Antibody variants against a Thermococcus DUF1450 protein

A glutamate in a short loop sits at the heart of this site on the DUF1450 domain-containing protein from Thermococcus, ringed by side chains from both halves of an antibody Fv.

Target sequence: MGKNGCNVFPTAKVCKFCAGERLDDVVSILKRKGYEVSVEGCLGLCAKYDCGNINVIAGKVEISVRNMEELETAVGGGV

Starting Fv: VH: QVQLVQSGAEVKKPGASVKVSCKAFGYTITYGYIHWVRQAPGQGLEWVGWISGYSGKTNYAQKFQGRVTMTRDTSISTAYMELSRLRSDDTAVYYCARRGWGVDGFAIWGQGTMVTVSS VL: DIQMTQSPSSVSASVGDRVTIACRASESVGNILNWYQQRPGKAPQLLIYAASKLHSGVPSRFSGSGSGTDFTLTINSLQPEDFATYYCQQIFGQTYTFGGGTKLEIK

The predicted pose of the binder on its target:
């Protein structure tokens, strides 16, 4: 994986406006999947996807899902 | 198809408590949120709060803080709202509702539970 | 709490008319604003979310517009089934709030 000995914990960025009431649970799911989580304002994702979705950048991958079950499936382990 | 089915009508005296149930069919509440909304006769909609089926975390409207308790039992896909120290102005239809998948609004509503508080 | 003020509280109109209902938030809610229709004795039904997005199955004669604090629901060419009460709702804040409602009655 990494050869340089640096911390390689991936970062996930979460749109708080898209997550809404789901925000804390979304953060918990992503942390359990091994991400360091950054809660952001606008990520520009709902212009591309749907603001009713959970919109996340996991590492470098844009993920837009309809609910937390789909989020669990869509995010792979970060570690 | 997704449905929310609520418990039956209740008649209570002032000072009592009421516990309304909301059972989910066609999905489990584990990955969703149940919102509670009430409507006094002839009046508008009033949001009471939500509970996470995932974590059990709750958030209540300030007006109901200290009088409302929301719980859930994921093994039977059921959410509950208990309102204590009832008074006559708590008389209302109480709805449970949830977001639609990929939707910012409450696309799915229970049928409502009439709670009447009278001496 | 973010207060939502609807106007008018009631409106009388005929089939075929165009009706506009306003909703004003006490502070900006971005576009995180929903509209519901409620027929007598029934649970509310979602019409519009994110200020302007029609929910699945909602007729195209319904439209929503606005952002920030000022929002409108427009019904073009009223049908008999549109006579109901309409509510706006913000879900931007820590707690959610509905407008007071607008009753649309047949003239």
């Amino acid at each position: 994986m990494g050869k340089n000995g640096c911390n390689v914990f991936p970062t996930a960025k979460v749109c708080k406006f898209c997550a809404g009431e789901r925000l804390d649970d979304v953060v918990s799911i992503l942390k359990r999947k091994g991400y360091e989580v950054s809660v952001e304002g606008c990520l520009g994702l709902c212009a591309k996807y749907d603001c009713g979705n959970i919109n996340v950048i996991a590492g470098k991958v844009e993920i837009s899902v309809r609910n937390m079950e789909e989020l669990e499936t869509a995010v792979g382990g970060g570690v | 198809q997704v449905q929310l089915v609520q418990s039956g009508a209740e008649v209570k005296k002032p000072g009592a408590s009421v516990k309304v149930s909301c059972k989910a069919f066609g999905y489990t509440i584990t990955y969703g949120y149940i919102h509670w909304v009430r409507q006094a006769p002839g009046q508008g909609l009033e949001w009471v709060g939500w509970i996470s089926g995932y974590s059990g975390k709750t958030n209540y409207a300030q007006k109901f803080q200290g009088r409302v308790t929301m719980t859930r039992d994921t093994s039977i896909s059921t959410a509950y709202m208990e309102l204590s120290r009832l008074r006559s102005d708590d008389t209302a239809v109480y709805y449970c509702a949830r977001r639609g998948w990929g939707v910012d609004g409450f696309a799915i509503w229970g049928q409502g539970t009439m709670v009447t508080v009278s001496s | 709490d973010i207060q939502m003020t609807q106007s008018p509280s009631s409106v009388s109109a005929s089939v075929g008319d165009r009706v506009t209902i306003a909703c004003r938030a006490s502070e900006s809610v971005g576009n995180i604003l929903n509209w519901y229709q409620q027929r007598p004795g029934k649970a509310p039904q979602l019409l519009i979310y994110a200020a302007s997005k029609l929910h699945s199955g909602v007729p195209s004669r319904f439209s929503g517009s606005g952002s920030g604090t000022d929002f409108t629901l427009t019904i073009n060419s009223l049908q008999p089934e549109d006579f109901a009460t309409y509510y706006c709702q913000q879900i931007f804040g820590q707690t959610y709030t509905f407008g007071g409602g607008t009753k649309l009655e047949i003239k």

Every structure and binding verdict here comes from prediction, not measurement. Antibody residues are marked HC (heavy chain) or LC (light chain) and numbered sequentially along each chain; unmarked residues belong to the target. Each design is made from, and compared with, the best so far, called the parent sequence.

Design 1. HC K57R/R99E is thought, on the modelling, to leave the antibody far less able to bind. In the parent sequence, HC K57 in CDR-H2 forms a salt bridge with D24, and HC R99 in CDR-H3 forms one with the central glutamate, E21. The variant has no reliable pose. The first mutation keeps its charge while the second would set acid against acid, so I suspect the second, though they are not tested separately.

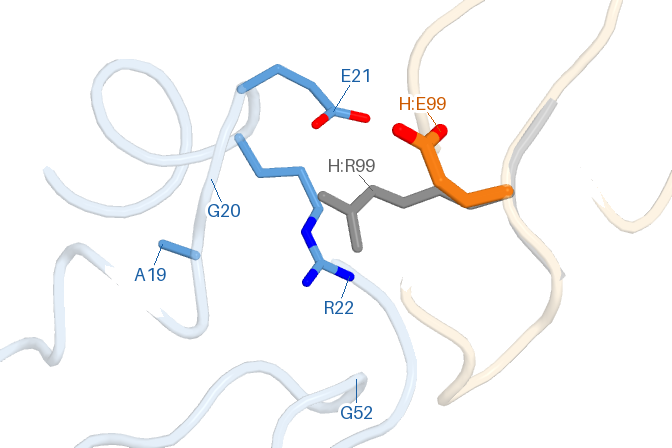
HC R99E overlaid on the parent pose near E21 and R22, with the old side chain gray, the new one orange and target residues blue. Throughout, dashed lines are the polar contacts of just the one model drawn; the text goes by what most predictions agree on, which may be fewer bonds.

Design 2. Per the predictions, HC W50D/S55H appears to compromise binding severely. Both positions lie in CDR-H2, where the tryptophan rests against E21 and the serine hydrogen-bonds to D25. No trustworthy complex emerges. An aspartate beside E21 could be repelled, and histidine may be too bulky for the serine's place.

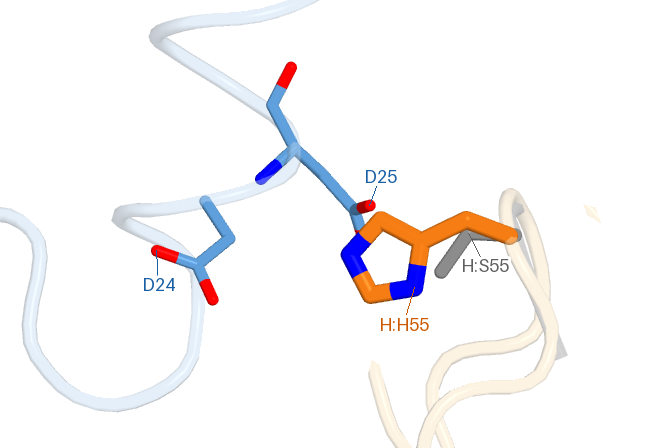
HC S55H overlaid on the parent pose beside D24 and D25.

Design 3. HC S52Y/V103I is predicted to bind far less avidly than the parent sequence. HC S52 in CDR-H2 hydrogen-bonds to D25, whereas HC V103 in CDR-H3 only grazes G52. The variant cannot be placed with confidence, but crowding of D25 by the tyrosine ring seems the likelier problem.

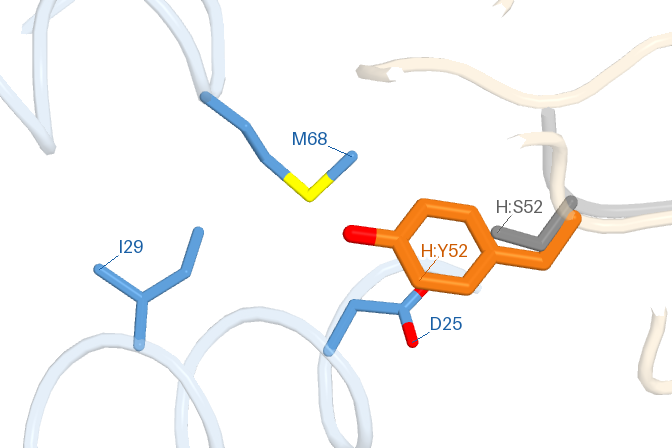
HC S52Y superimposed on the parent pose, with D25, I29 and M68.

Design 4. HC Y54R is expected to leave the antibody far less able to bind. This CDR-H2 tyrosine lies across the helical residues D25, I29 and M68 and hydrogen-bonds to R32. Arginine yields no dependable pose; presumably it covers the nonpolar patch poorly and brings positive charge too near R32.

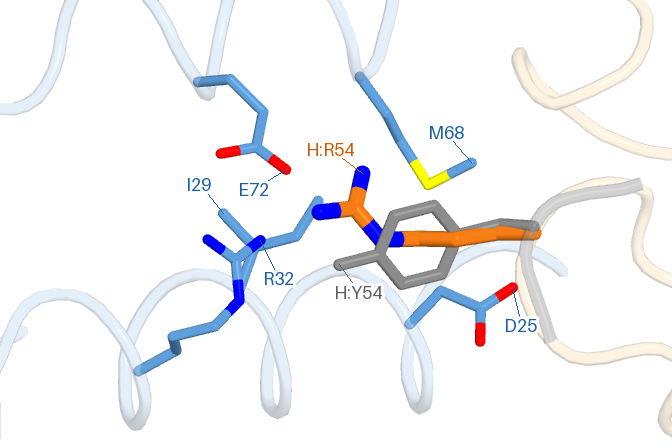
HC Y54R overlaid on the parent pose among D25, I29, R32 and M68.

Design 5. In the calculations, LC I32R appears to boost binding, and the variant becomes the parent sequence. The CDR-L1 isoleucine simply leans on F17. Arginine keeps that contact, hydrogen-bonds to the F17 backbone and also reaches C51. Its long aliphatic stem and polar tip probably suit a surface offering both a ring and exposed backbone.

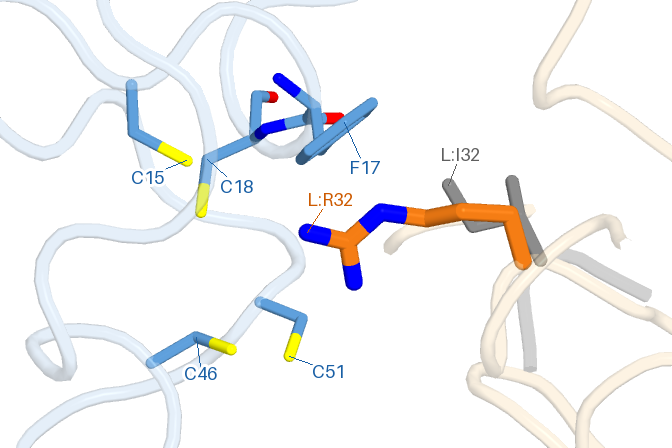
LC I32R with F17, C51 and neighbouring target cysteines.

Design 6. HC Y54F is predicted to bind about as well as the parent sequence, which stays. Phenylalanine still covers D25, I29 and M68, but gives up the hydrogen bonds that tyrosine makes to R32 and, in this parent, E72. Taken with design 4, this suggests that the ring matters more than its hydroxyl.

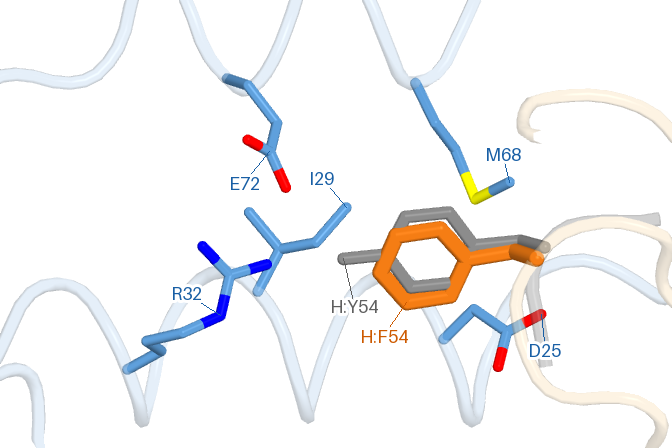
HC Y54F with D25, I29, R32, M68 and E72.

Design 7. HC W50V/LC R32H is thought, from the model, to leave the antibody much less able to bind. Valine still touches E21, and histidine still meets F17 and C51, but the hydrogen bond to the F17 backbone goes. LC Y96 also stops packing against E21, while HC Y54 gains packing with E72. A thinner aromatic wall around E21 could be responsible, as could histidine's shorter reach.

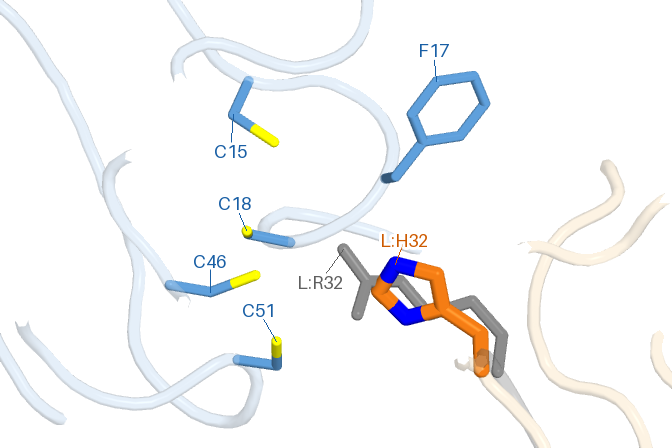
LC R32H beside F17, C18 and C51.

Design 8. Per the predictions, HC S52K/LC Y96R appears to weaken binding greatly. The serine hydrogen-bonds to D25, and the CDR-L3 tyrosine lies against E21, bonding to both its side chain and backbone. Positive charges near these acids look attractive on paper, yet no convincing pose results. I infer that charge cannot stand in for fit at one or both positions.

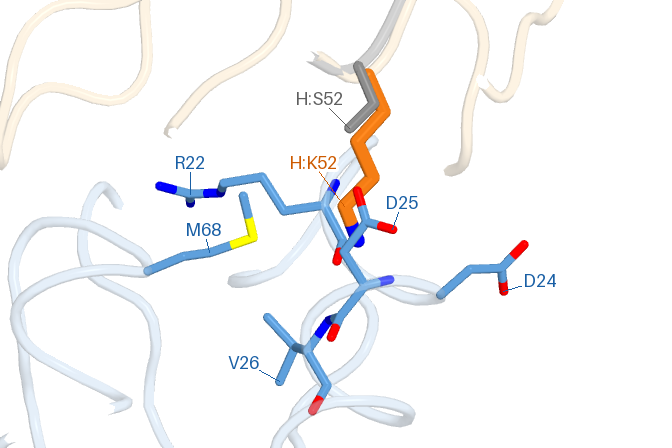
HC S52K superimposed on the parent pose near R22, D24 and D25.

Design 9. HC R99I is expected to bind far less avidly than the parent sequence. The arginine runs along E21 and R22, pairing with the former despite the like charge of the latter. With isoleucine, the antibody's placement becomes uncertain. This mutation isolates the position, and suggests that the salt bridge and packing outweigh any repulsion from R22.

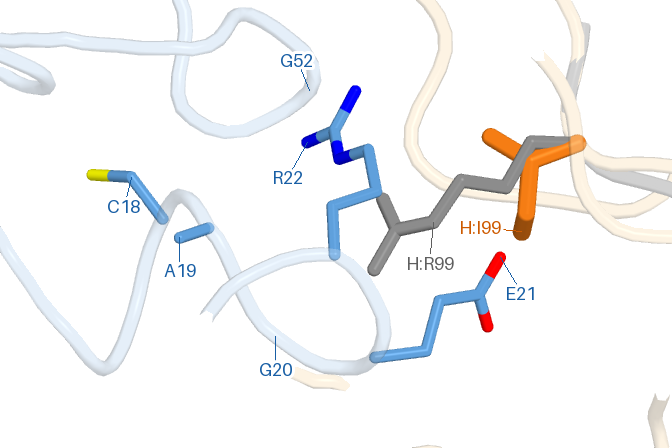
HC R99I with G20, E21, R22 and G52.

Design 10. HC G102N/LC N31M is predicted to leave the antibody less able to bind. The CDR-H3 glycine skims D50, G52, N53 and R66; asparagine sits against D50 and R66 and hydrogen-bonds to D50. In CDR-L1, methionine loses a faint contact with C51. CDR-H1 adjusts too: HC T30 bonds to E69, and HC Y31 trades packing against M68 for a backbone hydrogen bond to it and contact with N67. These contacts do not readily explain the decline.

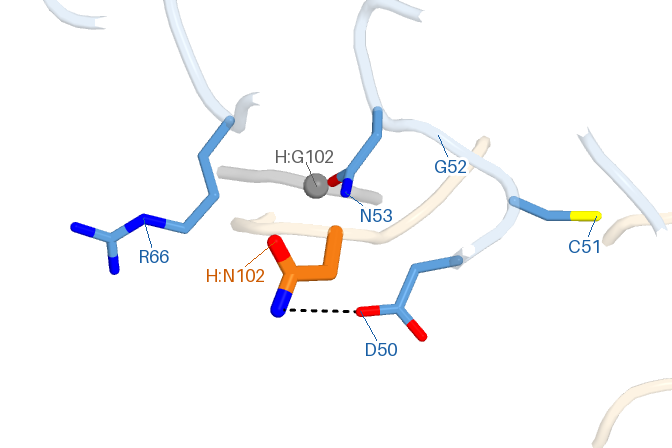
HC G102N among D50, G52, N53 and R66.

Design 11. In the calculations, HC R99V/W101S appears to compromise binding badly. These CDR-H3 mutations remove both the arginine paired with E21 and the tryptophan lying against R66 and N67, and no reliable pose remains. Given design 9, losing the arginine may be enough, so we learn little about the serine.

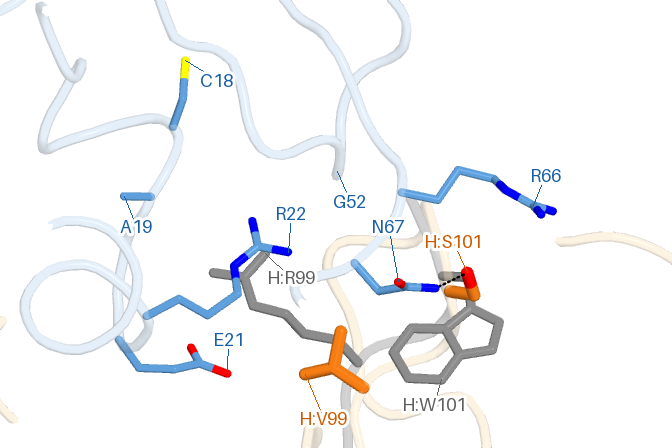
HC R99V/W101S with E21, R22, R66 and N67.

Design 12. HC W101D/D104P is predicted to bind more avidly than the parent sequence, and replaces it. HC D101 keeps the tryptophan's contact with R66 and exchanges packing against N67 for a hydrogen bond. Further along CDR-H3, proline meets C51 and G52 as the aspartate did. A small acid plausibly suits the polar, basic patch at R66 and N67, and proline may steady the loop, but neither can take the credit alone.

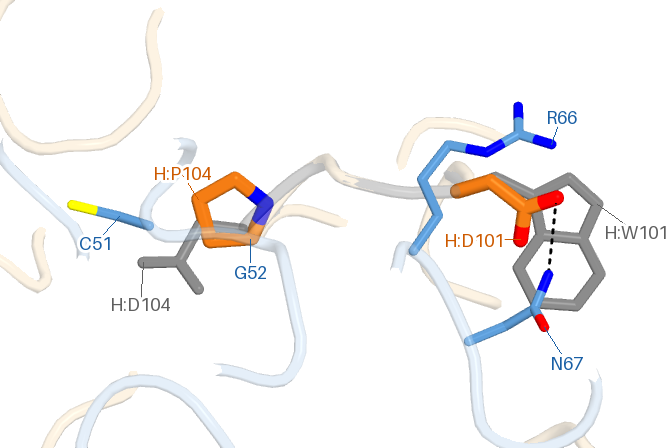
HC W101D/D104P with C51, G52, R66 and N67.

Design 13. HC Y31V/S52G is expected to leave the antibody far less able to bind. The CDR-H1 tyrosine spans M68, E69 and E72 along a helix, whereas valine reaches only E69. Glycine has no hydroxyl to offer D25 and makes no lasting contact. Either loss could matter.

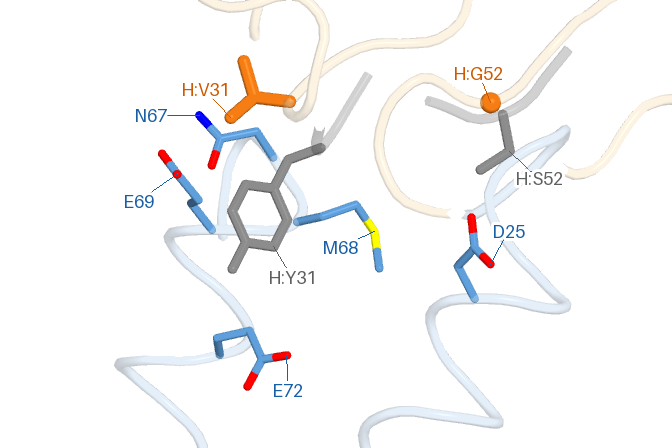
HC Y31V/S52G with D25, M68, E69 and E72.

Design 14. Per the predictions, HC G32H/P104A appears to boost binding, and both mutations enter the parent sequence. In CDR-H1, histidine reaches N67 where glycine made no stable contact, while alanine only brushes C51 and G52, against which proline packed. Hydrogen bonds seen in the starting Fv return, from HC Y33 to the E21 backbone and from framework LC Y49 to D50, the latter with added packing. The new contact, a more accommodating CDR-H3, or both may help the antibody settle.

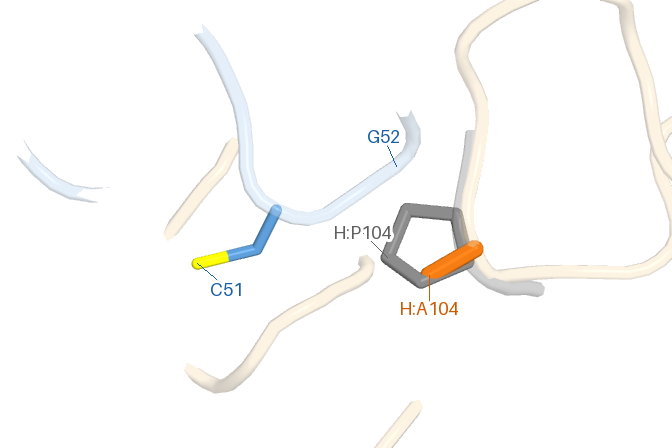
HC P104A beside C51 and G52.

Design 15. HC H32K/LC F92W is predicted to bind about as well as the parent sequence, and is not carried forward. Lysine makes only glancing contact with N67 compared with histidine, but HC D101 now packs there, perhaps compensating. In CDR-L3, tryptophan rests on F17 as phenylalanine did.

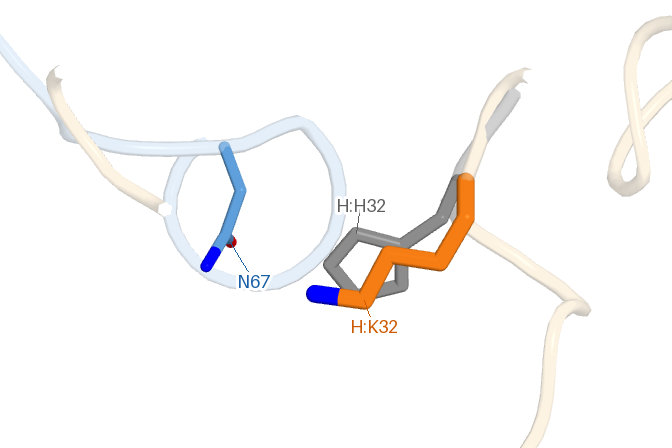
HC H32K beside N67.

Design 16. HC F106W/LC F92D is thought, on the modelling, to leave the antibody about as able to bind, so the parent sequence stands. Neither ring at HC 106 in CDR-H3 steadily engages the target. The aspartate gives up most of the packing against F17, and LC R32 loses its hydrogen bond to the F17 backbone, while HC Y33 gains packing with D25. Those F17 contacts seem either dispensable or compensated.

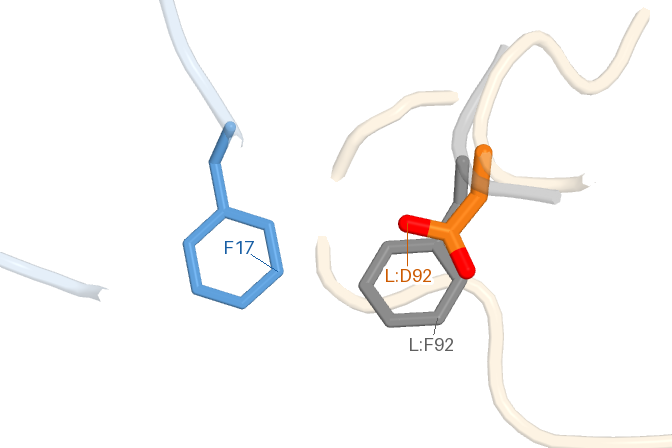
LC F92D beside F17.

The best overall is design 14, predicted to bind far better than the starting Fv and modelled with a confident interface. It carries HC G32H/W101D/D104A and LC I32R.

Final sequence: VH: QVQLVQSGAEVKKPGASVKVSCKAFGYTITYHYIHWVRQAPGQGLEWVGWISGYSGKTNYAQKFQGRVTMTRDTSISTAYMELSRLRSDDTAVYYCARRGDGVAGFAIWGQGTMVTVSS VL: DIQMTQSPSSVSASVGDRVTIACRASESVGNRLNWYQQRPGKAPQLLIYAASKLHSGVPSRFSGSGSGTDFTLTINSLQPEDFATYYCQQIFGQTYTFGGGTKLEIK

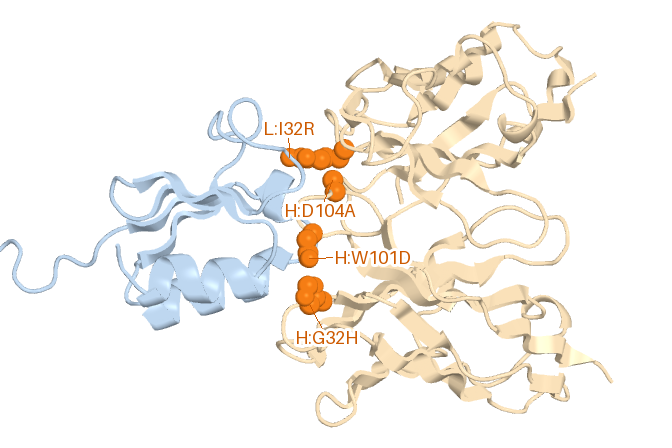
The whole final complex, with the target pale blue, the antibody pale orange and side chains that differ from the start as orange spheres.

The predictions favor a binder that encloses E21, with arginine at HC 99 for the salt bridge and HC Y33, HC H35, HC W50 and LC Y96 supplying rings and hydrogen bonds. On the adjoining helix, they favor small hydroxyls at HC 52 and HC 55 for D25, with HC K57 facing D24. HC 54 wants an aromatic ring over I29 and M68, either tyrosine or phenylalanine, while HC Y31 covers M68, E69 and E72. Of these positions, only HC 54 and HC 99 are tested singly; the rest depend on paired mutations or modelled contacts.

Around that core, the predictions favor arginine at LC 32 against F17 and C51 and, on paired evidence, aspartate at HC 101 and histidine at HC 32 near N67, with alanine at HC 104. LC 92 looks tolerant. They argue against replacing HC R99, putting acids beside E21, stripping rings from the core, enlarging or removing the serine side chains at D25, and adding positive charge merely because an acid is nearby.